# Antibody Fv design against an ABM domain-containing protein

Target, an ABM domain-containing protein: MNYATIWEFLVPEDQQAAFEAAYGPDGPWARLFAQAPGFLEVRLLRSREQAGRYFTIDRWQSAAAFENFKSSFAGEYQALDQQLEGLASSEVPVGAFEEWPGQEDVR

Starting Fv, numbered sequentially along each chain: VH: QVQLVQSGAEVKKPGASVKVSCKASGYDFTKRYMNWVRQAPGQGLEWMGDILPALDMIQYDKKFQGRVTMTRDTSISTAYMELSRLRSDDTAVYYCARLSATDSENSRKSVWGQGTTVTVSS VL: DIQMTQSPSFLSASVGDRVTITCRASQGIELPLAWYQQKPEKAPKRLIYAADYLQSGVPSRFSGSGSGTEFTLTISSLQPEDFATYYCQQYFLFTYTFGQGTKLEIK

Here is the predicted structure of the unmutated complex.
């Protein structure tokens, strides 16, 4: 099953542009994850109801693919995490999820 | 339309510096990496480095470290590449570009500036 | 760092021919490989990304294949506008490297 981790962030107004660049699908997190086998995508969601509230969805082919990434890129992960420290005022894990598979056409 | 428009041609003497500009339009300049690539006459493409403008996050190819400086001005959506201590073999066309990196970047069209010719001669 | 070696460096062919250009990576890169076309005095144009995905607006006579260390660009029936120089480009591990190029000329 595909695997997803979801995080919630609260971001001060003066840091939102930098946060969106860093955590968006074209930023350094997406580039780091893209180096690992089994990475699928990053999605960044911005709340329409609460300014400065964001969710990230990191999608992987499996939980094992994500765990292998973390072990293989632990140093790079820690370095980027430290470089981006303080962009958000709050960072809370929503959780880890298994994605429900869609029906595929059999050819 | 996404466009990258570069500054005009430069003629320099050995030992001088050159600063090439690249003005972006049609997208959010701050959220996409900008790449610099050069091409000497009759030769292949040579990646020099990139910058993420919102964070001023910069990476240089080892070949150019110590001589290249990449900067940006987010208020005018413009990236800059400065190459110092020029030599005759720095004669090339210099491009700014958005290159392949992630699926999100690849699903959008690749965009290159028109190129800036820099000639270094005695 | 990852080095990219193209073969052949030079190719002479006729309109209507099928041609294949090969790119070899010095280490495995999975699928992050692009193909570019460059005509004289013009900026390069991306044709293929992720080894085999055709860029929007590129004619279907262009196709890519391969993974890991060996990649190919195929032009199924050459047209007059296809005579150009072709480059592969890896974008694995944040170290972007171009192949040395393949010049395709009319026979």

All structures and binding effects described here were computed, not measured.

## CDR-H1, CDR-H2, CDR-L3 and nearby positions

Grafting VH K31S, VH E105G and VL L93G onto the starting design loosened its predicted grip on the target. VH K31 had formed a salt bridge with target E20 and rested against target A21, whereas serine kept only the alanine contact. VL G93 gave up the leucine's contact with target F73, and VH position 105 had no lasting contact either way. The lost salt bridge was a plausible cause, but it was not isolated. The starting design remained the incumbent.

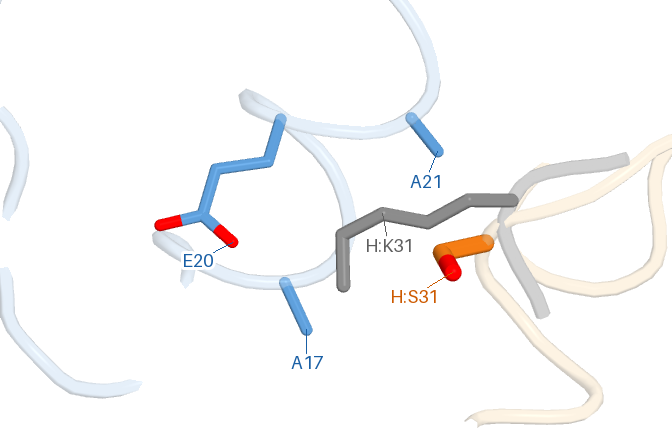
VH K31S beside target A17, E20 and A21, with the old side chain in gray, the new one in orange and target residues in blue. Dashes in these pictures mark polar contacts in a single prediction; a bond that most other predictions lack is treated as absent in the text.

On its own, VL L93G seemed to leave computed affinity about where it was. Leucine had leaned on target F73, while glycine only grazed target Q35. That hydrophobic contact appeared dispensable, which pointed to one or both VH mutations in the previous loss. The mutation was not kept.

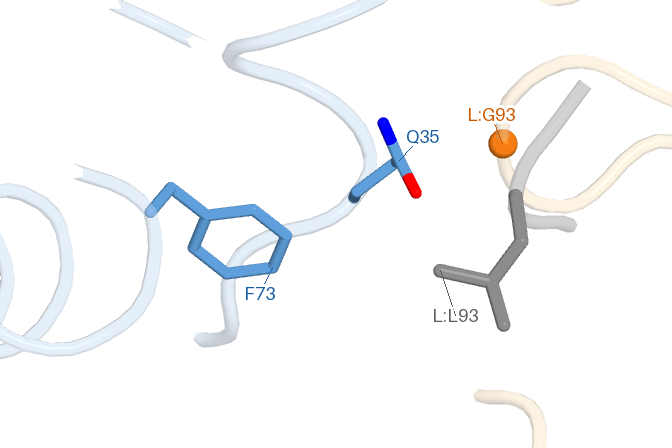
VL L93G with target Q35 and F73.

Against the incumbent, VH K31S, VH L55D and VL Y96W were predicted to make a far poorer binder. The mutant could not be placed reliably, so its contacts were unknown. The original residues had supplied the salt bridge to target E20, nonpolar contact with target A18 and A22, and a hydrogen bond to target R31. A carboxylate would be poorly suited to facing two alanines, though any of the mutations could have contributed.

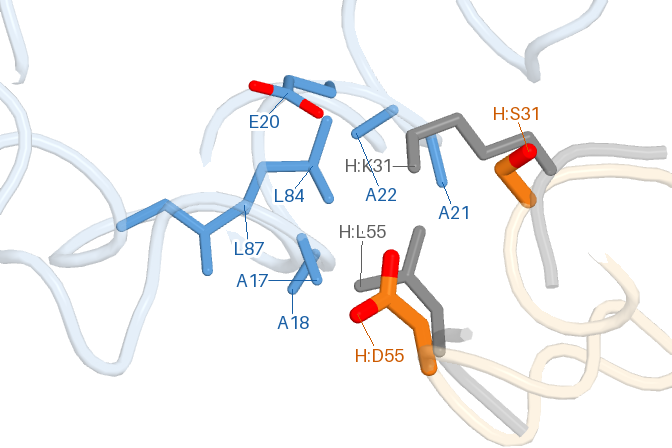
VH K31S and L55D laid onto the earlier design's pose, near target A18, E20, A21 and A22.

For VL L93I, F94M and Y96F together, modelled binding showed no clear direction. VL I93 exchanged contact with target F73 for a backbone hydrogen bond to target Q35. VL M94 only brushed target L32 and Q35, where phenylalanine had covered target R31 and L32. VL F96, lacking the hydroxyl, lay against target R31 instead of hydrogen bonding to it, and VH M57 picked up target Q83. Gains and losses may have cancelled, and the incumbent stayed.

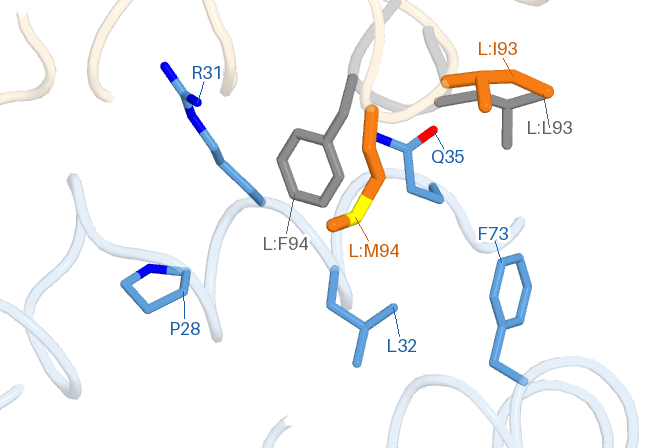
VL F94M and L93I among target R31, L32, Q35 and F73.

In the mutant carrying VH K31Y, VH Y33D and VL F94T, the predicted hold on the target was far weaker. No dependable bound arrangement emerged. The mutations removed the lysine paired with target E20 and two aromatic rings that had flanked target R31. Stripping that arginine's surroundings was a possible cause, but the three effects could not be separated.

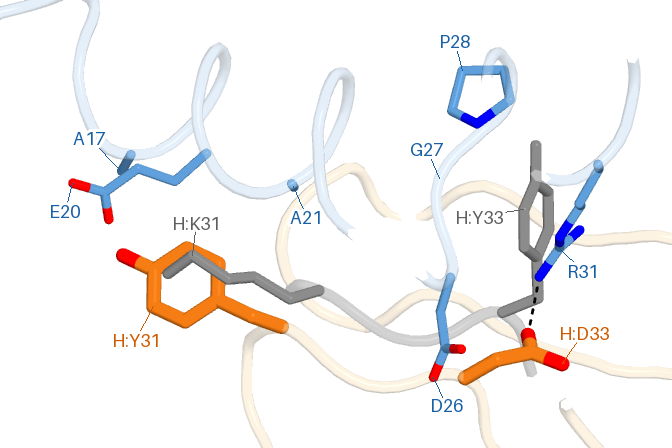
VH K31Y and Y33D with target E20, A21, G27 and R31.

Introducing VH L55F alone greatly loosened the incumbent's modelled grip. Leucine had fitted against target A18 and A22, while the phenylalanine mutant had no trustworthy placement. Both side chains are hydrophobic, so shape probably mattered: a larger, rigid ring may not have fitted against this helix.

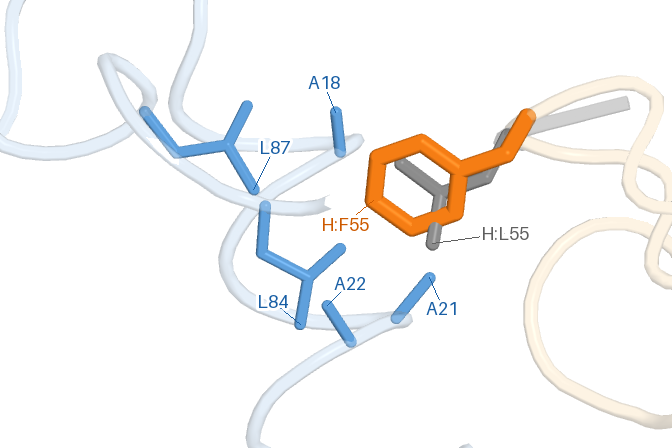
VH L55F near target A18, A21, A22, L84 and L87.

## Around target D26, Q35 and R31

The combination of VH R32H, VH S107I and VL F92Y appeared to leave predicted affinity higher. VH H32 replaced the arginine's salt bridge to target D26 with a hydrogen bond and stayed close against that residue. VH I107 also settled against target D26, where serine had made no stable contact. The ring at VL position 92 moved from target Q35 to target F73. Fuller coverage of the aspartate's loop may have helped, although no single mutation could be credited. This mutant became the incumbent.

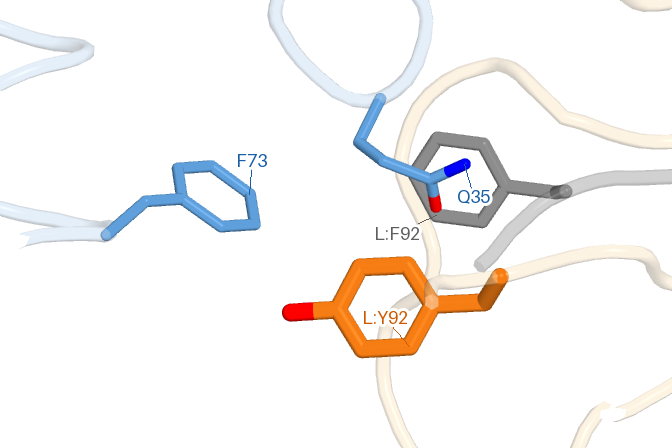
VL F92Y with target Q35 and F73.

Compared with this incumbent, VH K31D, VH A54G and VL P32L were predicted to leave binding essentially unchanged. VH D31 put a negative charge near target E20 in place of the salt bridge, and VH G54, like the alanine, only skimmed the helix. VL L32 made fuller contact with target Q35 than proline had, while VL Y92 lost target F73. Either the leucine offset the charge reversal, or the salt bridge mattered less than it first seemed. None of the three was kept.

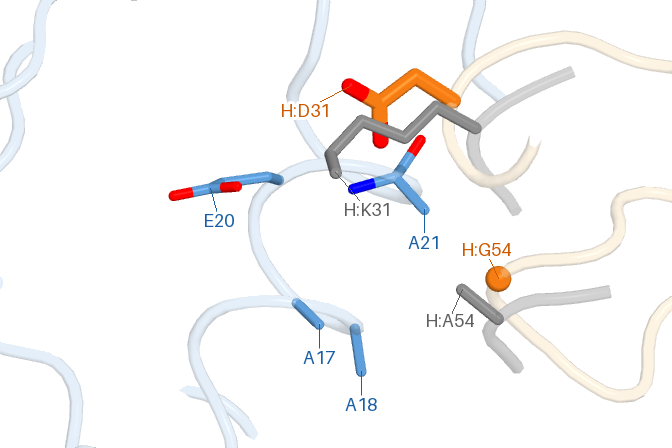
VH K31D and A54G beside target A17, A18, E20 and A21.

For VL F94S, the computed trend in binding was roughly flat. Phenylalanine had lain against target R31, and serine made no persistent contact. The ring therefore looked inessential, perhaps because other binder residues also attended to that arginine. The incumbent kept its phenylalanine.

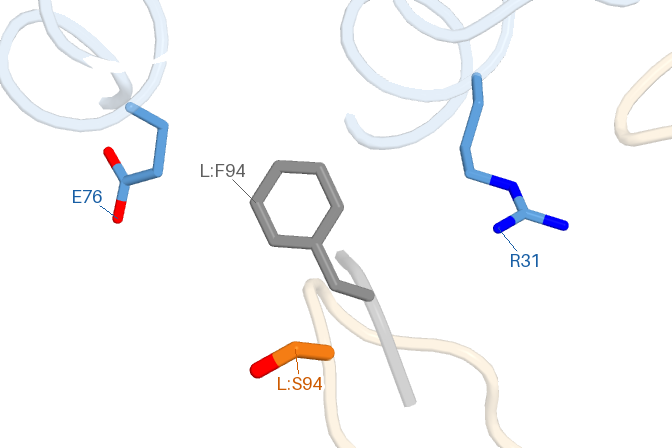
VL F94S with target R31 and E76.

In the VH Y33D mutant, the expected hold on the target was much weaker. Tyrosine had spread across target G27, P28 and R31, and with aspartate the complex could not be modelled with confidence. Although aspartate can pair with arginine, it apparently could not stand in for the ring's broad surface. This mutation alone could have accounted for the large loss in the earlier triple mutant that contained it.

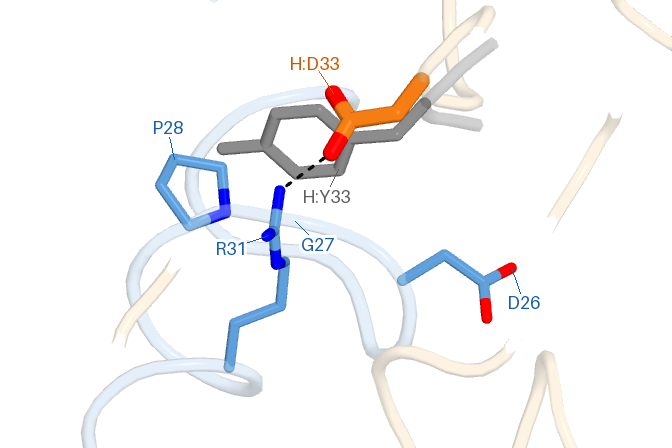
VH Y33D facing target D26, G27, P28 and R31.

## CDR-H3 and the edge of CDR-H2

Adding VH T102K to the incumbent weakened its predicted grip. Threonine had touched target P25 and A30 in the starting design but had no consistent partner in the incumbent. Lysine gained a hydrogen bond to the backbone of target L40, so the contacts did not explain the decline. The cost of partly burying a charge was one possibility.

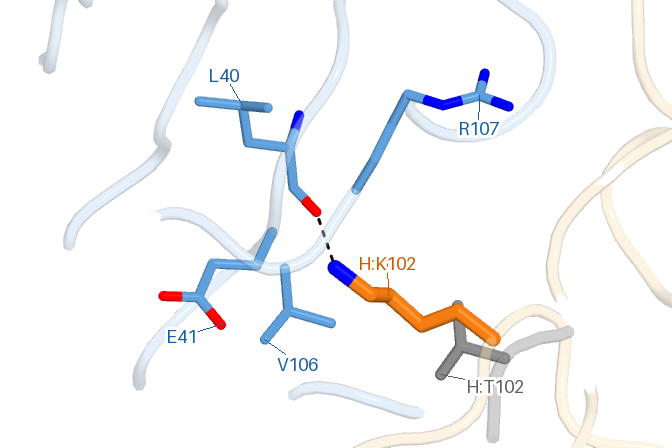
VH T102K near target L40, E41, V106 and R107.

At the same position, VH T102W seemed to leave modelled affinity much as it was. Unlike threonine, the indole lay across target P25, A30 and A34, but VL Y92 came away from target F73. The gain in one loop may have been paid for in another, and the threonine was retained.

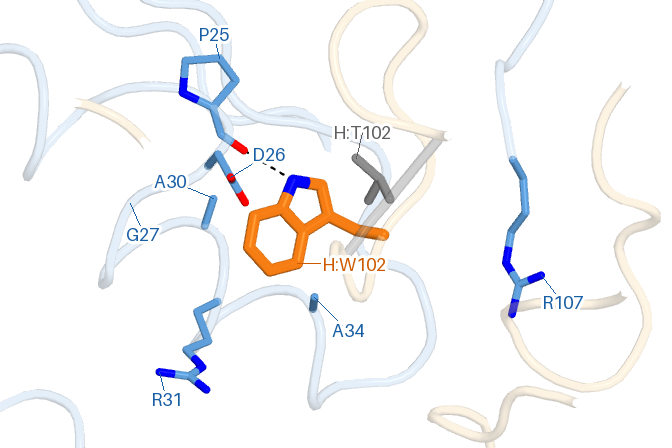
VH T102W among target P25, A30, R31 and A34.

Set against the incumbent, VH A54V was predicted to give a poorer binder. Alanine had only just reached target A17, A18 and A21, and valine pressed on all three. Together with the result for neighbouring VH L55F, this suggested that the helix left little room for added bulk.

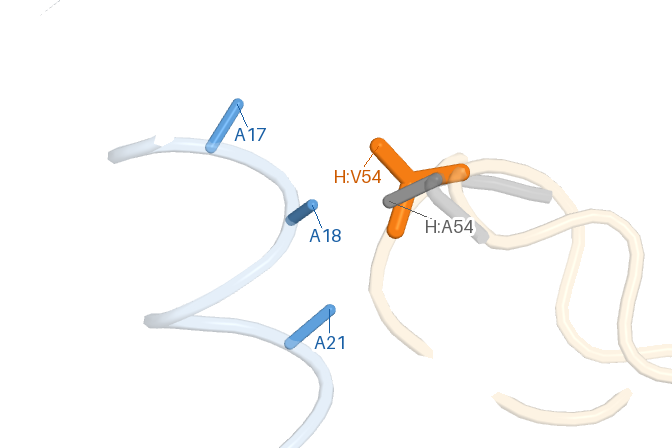
VH A54V beside target A17, A18 and A21.

With VH S100K, the direction of predicted binding was sharply downward. Serine had hydrogen bonded to target D26, whereas lysine found no regular partner despite its complementary charge. The site probably called for a short donor, with lysine too long to use the same geometry.

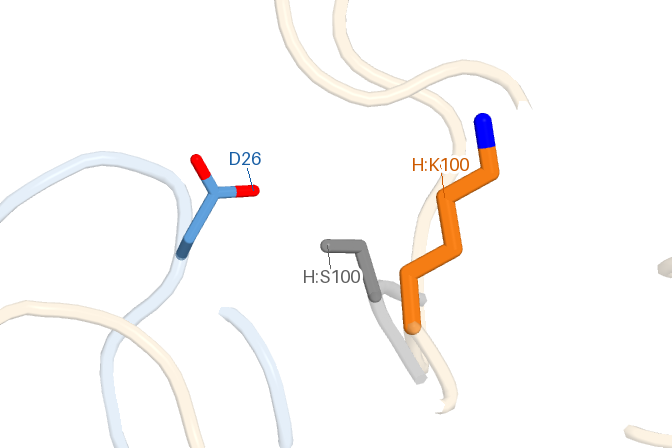
VH S100K with target D26.

In the VH D103Y mutant, the computed hold on the target was stronger. Aspartate had made no sustained contact, while tyrosine nestled against target F39, L40 and R107. VH Y33 also gained a hydrogen bond to target R31. An aromatic ring can lie against both hydrophobic residues and an arginine side chain, which likely suited this patch. The mutation was carried forward into a new incumbent.

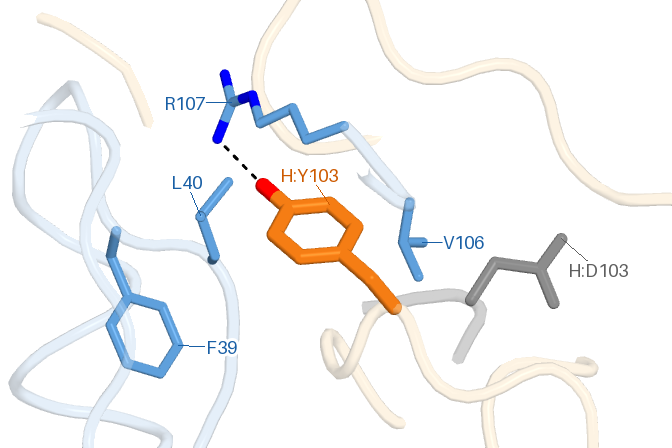
VH D103Y with target F39, L40, V106 and R107, the old binder laid onto the new pose.

Grafting VH S100V, A101I and S104G onto that incumbent loosened its expected grip. VH V100 lost the hydrogen bond to target D26. VH I101 reached target R31, where alanine had only grazed target D26, and VH G104 made a faint new contact with target E41. VH T102 and VL L31 also gained contacts, with target A30 and P37 respectively. The added packing may have failed to repay the missing hydroxyl, a reading consistent with VH S100K but not isolated here.

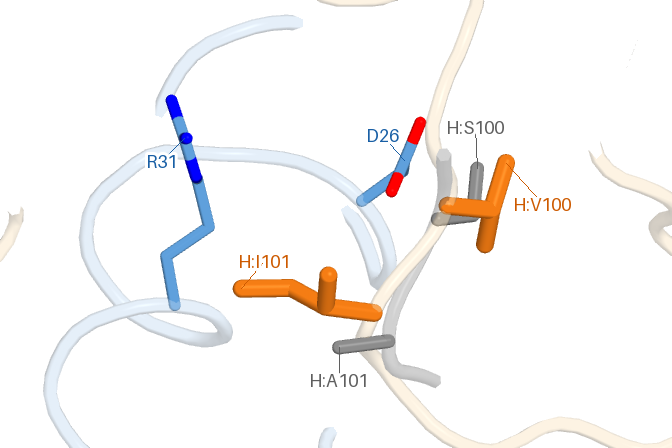
VH A101I and S100V with target D26 and R31.

## The whole interface

The best design carried VH R32H, VH D103Y, VH S107I and VL F92Y. It was predicted to bind far better than the starting design, with moderate confidence in the modelled interface.

Final Fv: VH: QVQLVQSGAEVKKPGASVKVSCKASGYDFTKHYMNWVRQAPGQGLEWMGDILPALDMIQYDKKFQGRVTMTRDTSISTAYMELSRLRSDDTAVYYCARLSATYSENIRKSVWGQGTTVTVSS VL: DIQMTQSPSFLSASVGDRVTITCRASQGIELPLAWYQQKPEKAPKRLIYAADYLQSGVPSRFSGSGSGTEFTLTISSLQPEDFATYYCQQYYLFTYTFGQGTKLEIK

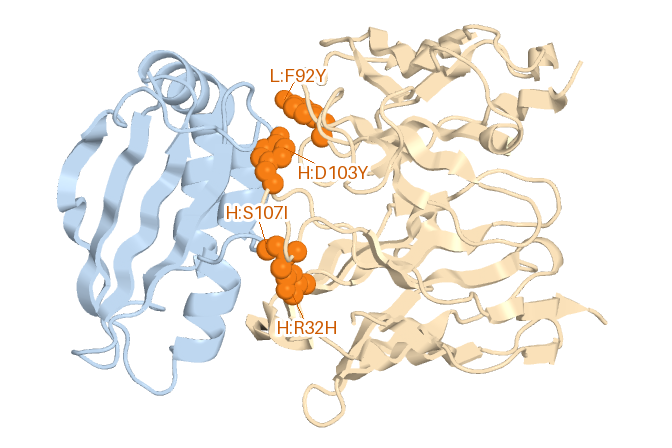
The final complex, with the target in pale blue, the binder in pale orange and side chains that differ from the start as orange spheres.

The predictions favored a binder centred on the target stretch from D26 to R31. Target D26 was best served by hydrogen bonds from a small VH S100 and from VH H32, with nonpolar VH I107 alongside. Target R31 was met by the aromatic ring of VH Y33, a salt bridge from VH D50 and a hydrogen bond from VL Y96, while VH L52 and M57 covered target P28. VH D50, L52 and M57 were never varied, so their roles rested on contacts alone.

Around that centre, the predictions favored tyrosine at VH 103 against target F39, L40 and R107, the last of which also paired with VL D52. Along the target helix from A17 to A22, they favored a small residue at VH 54 and leucine at VH 55. VH K31 complemented target E20, though its importance was unresolved, and VL 93 and 94 each tolerated a much smaller side chain.

The changes to avoid, by these predictions, were extra bulk at VH 54 or 55, aspartate in place of the VH 33 ring, loss of the VH 100 serine, and lysine at VH 102.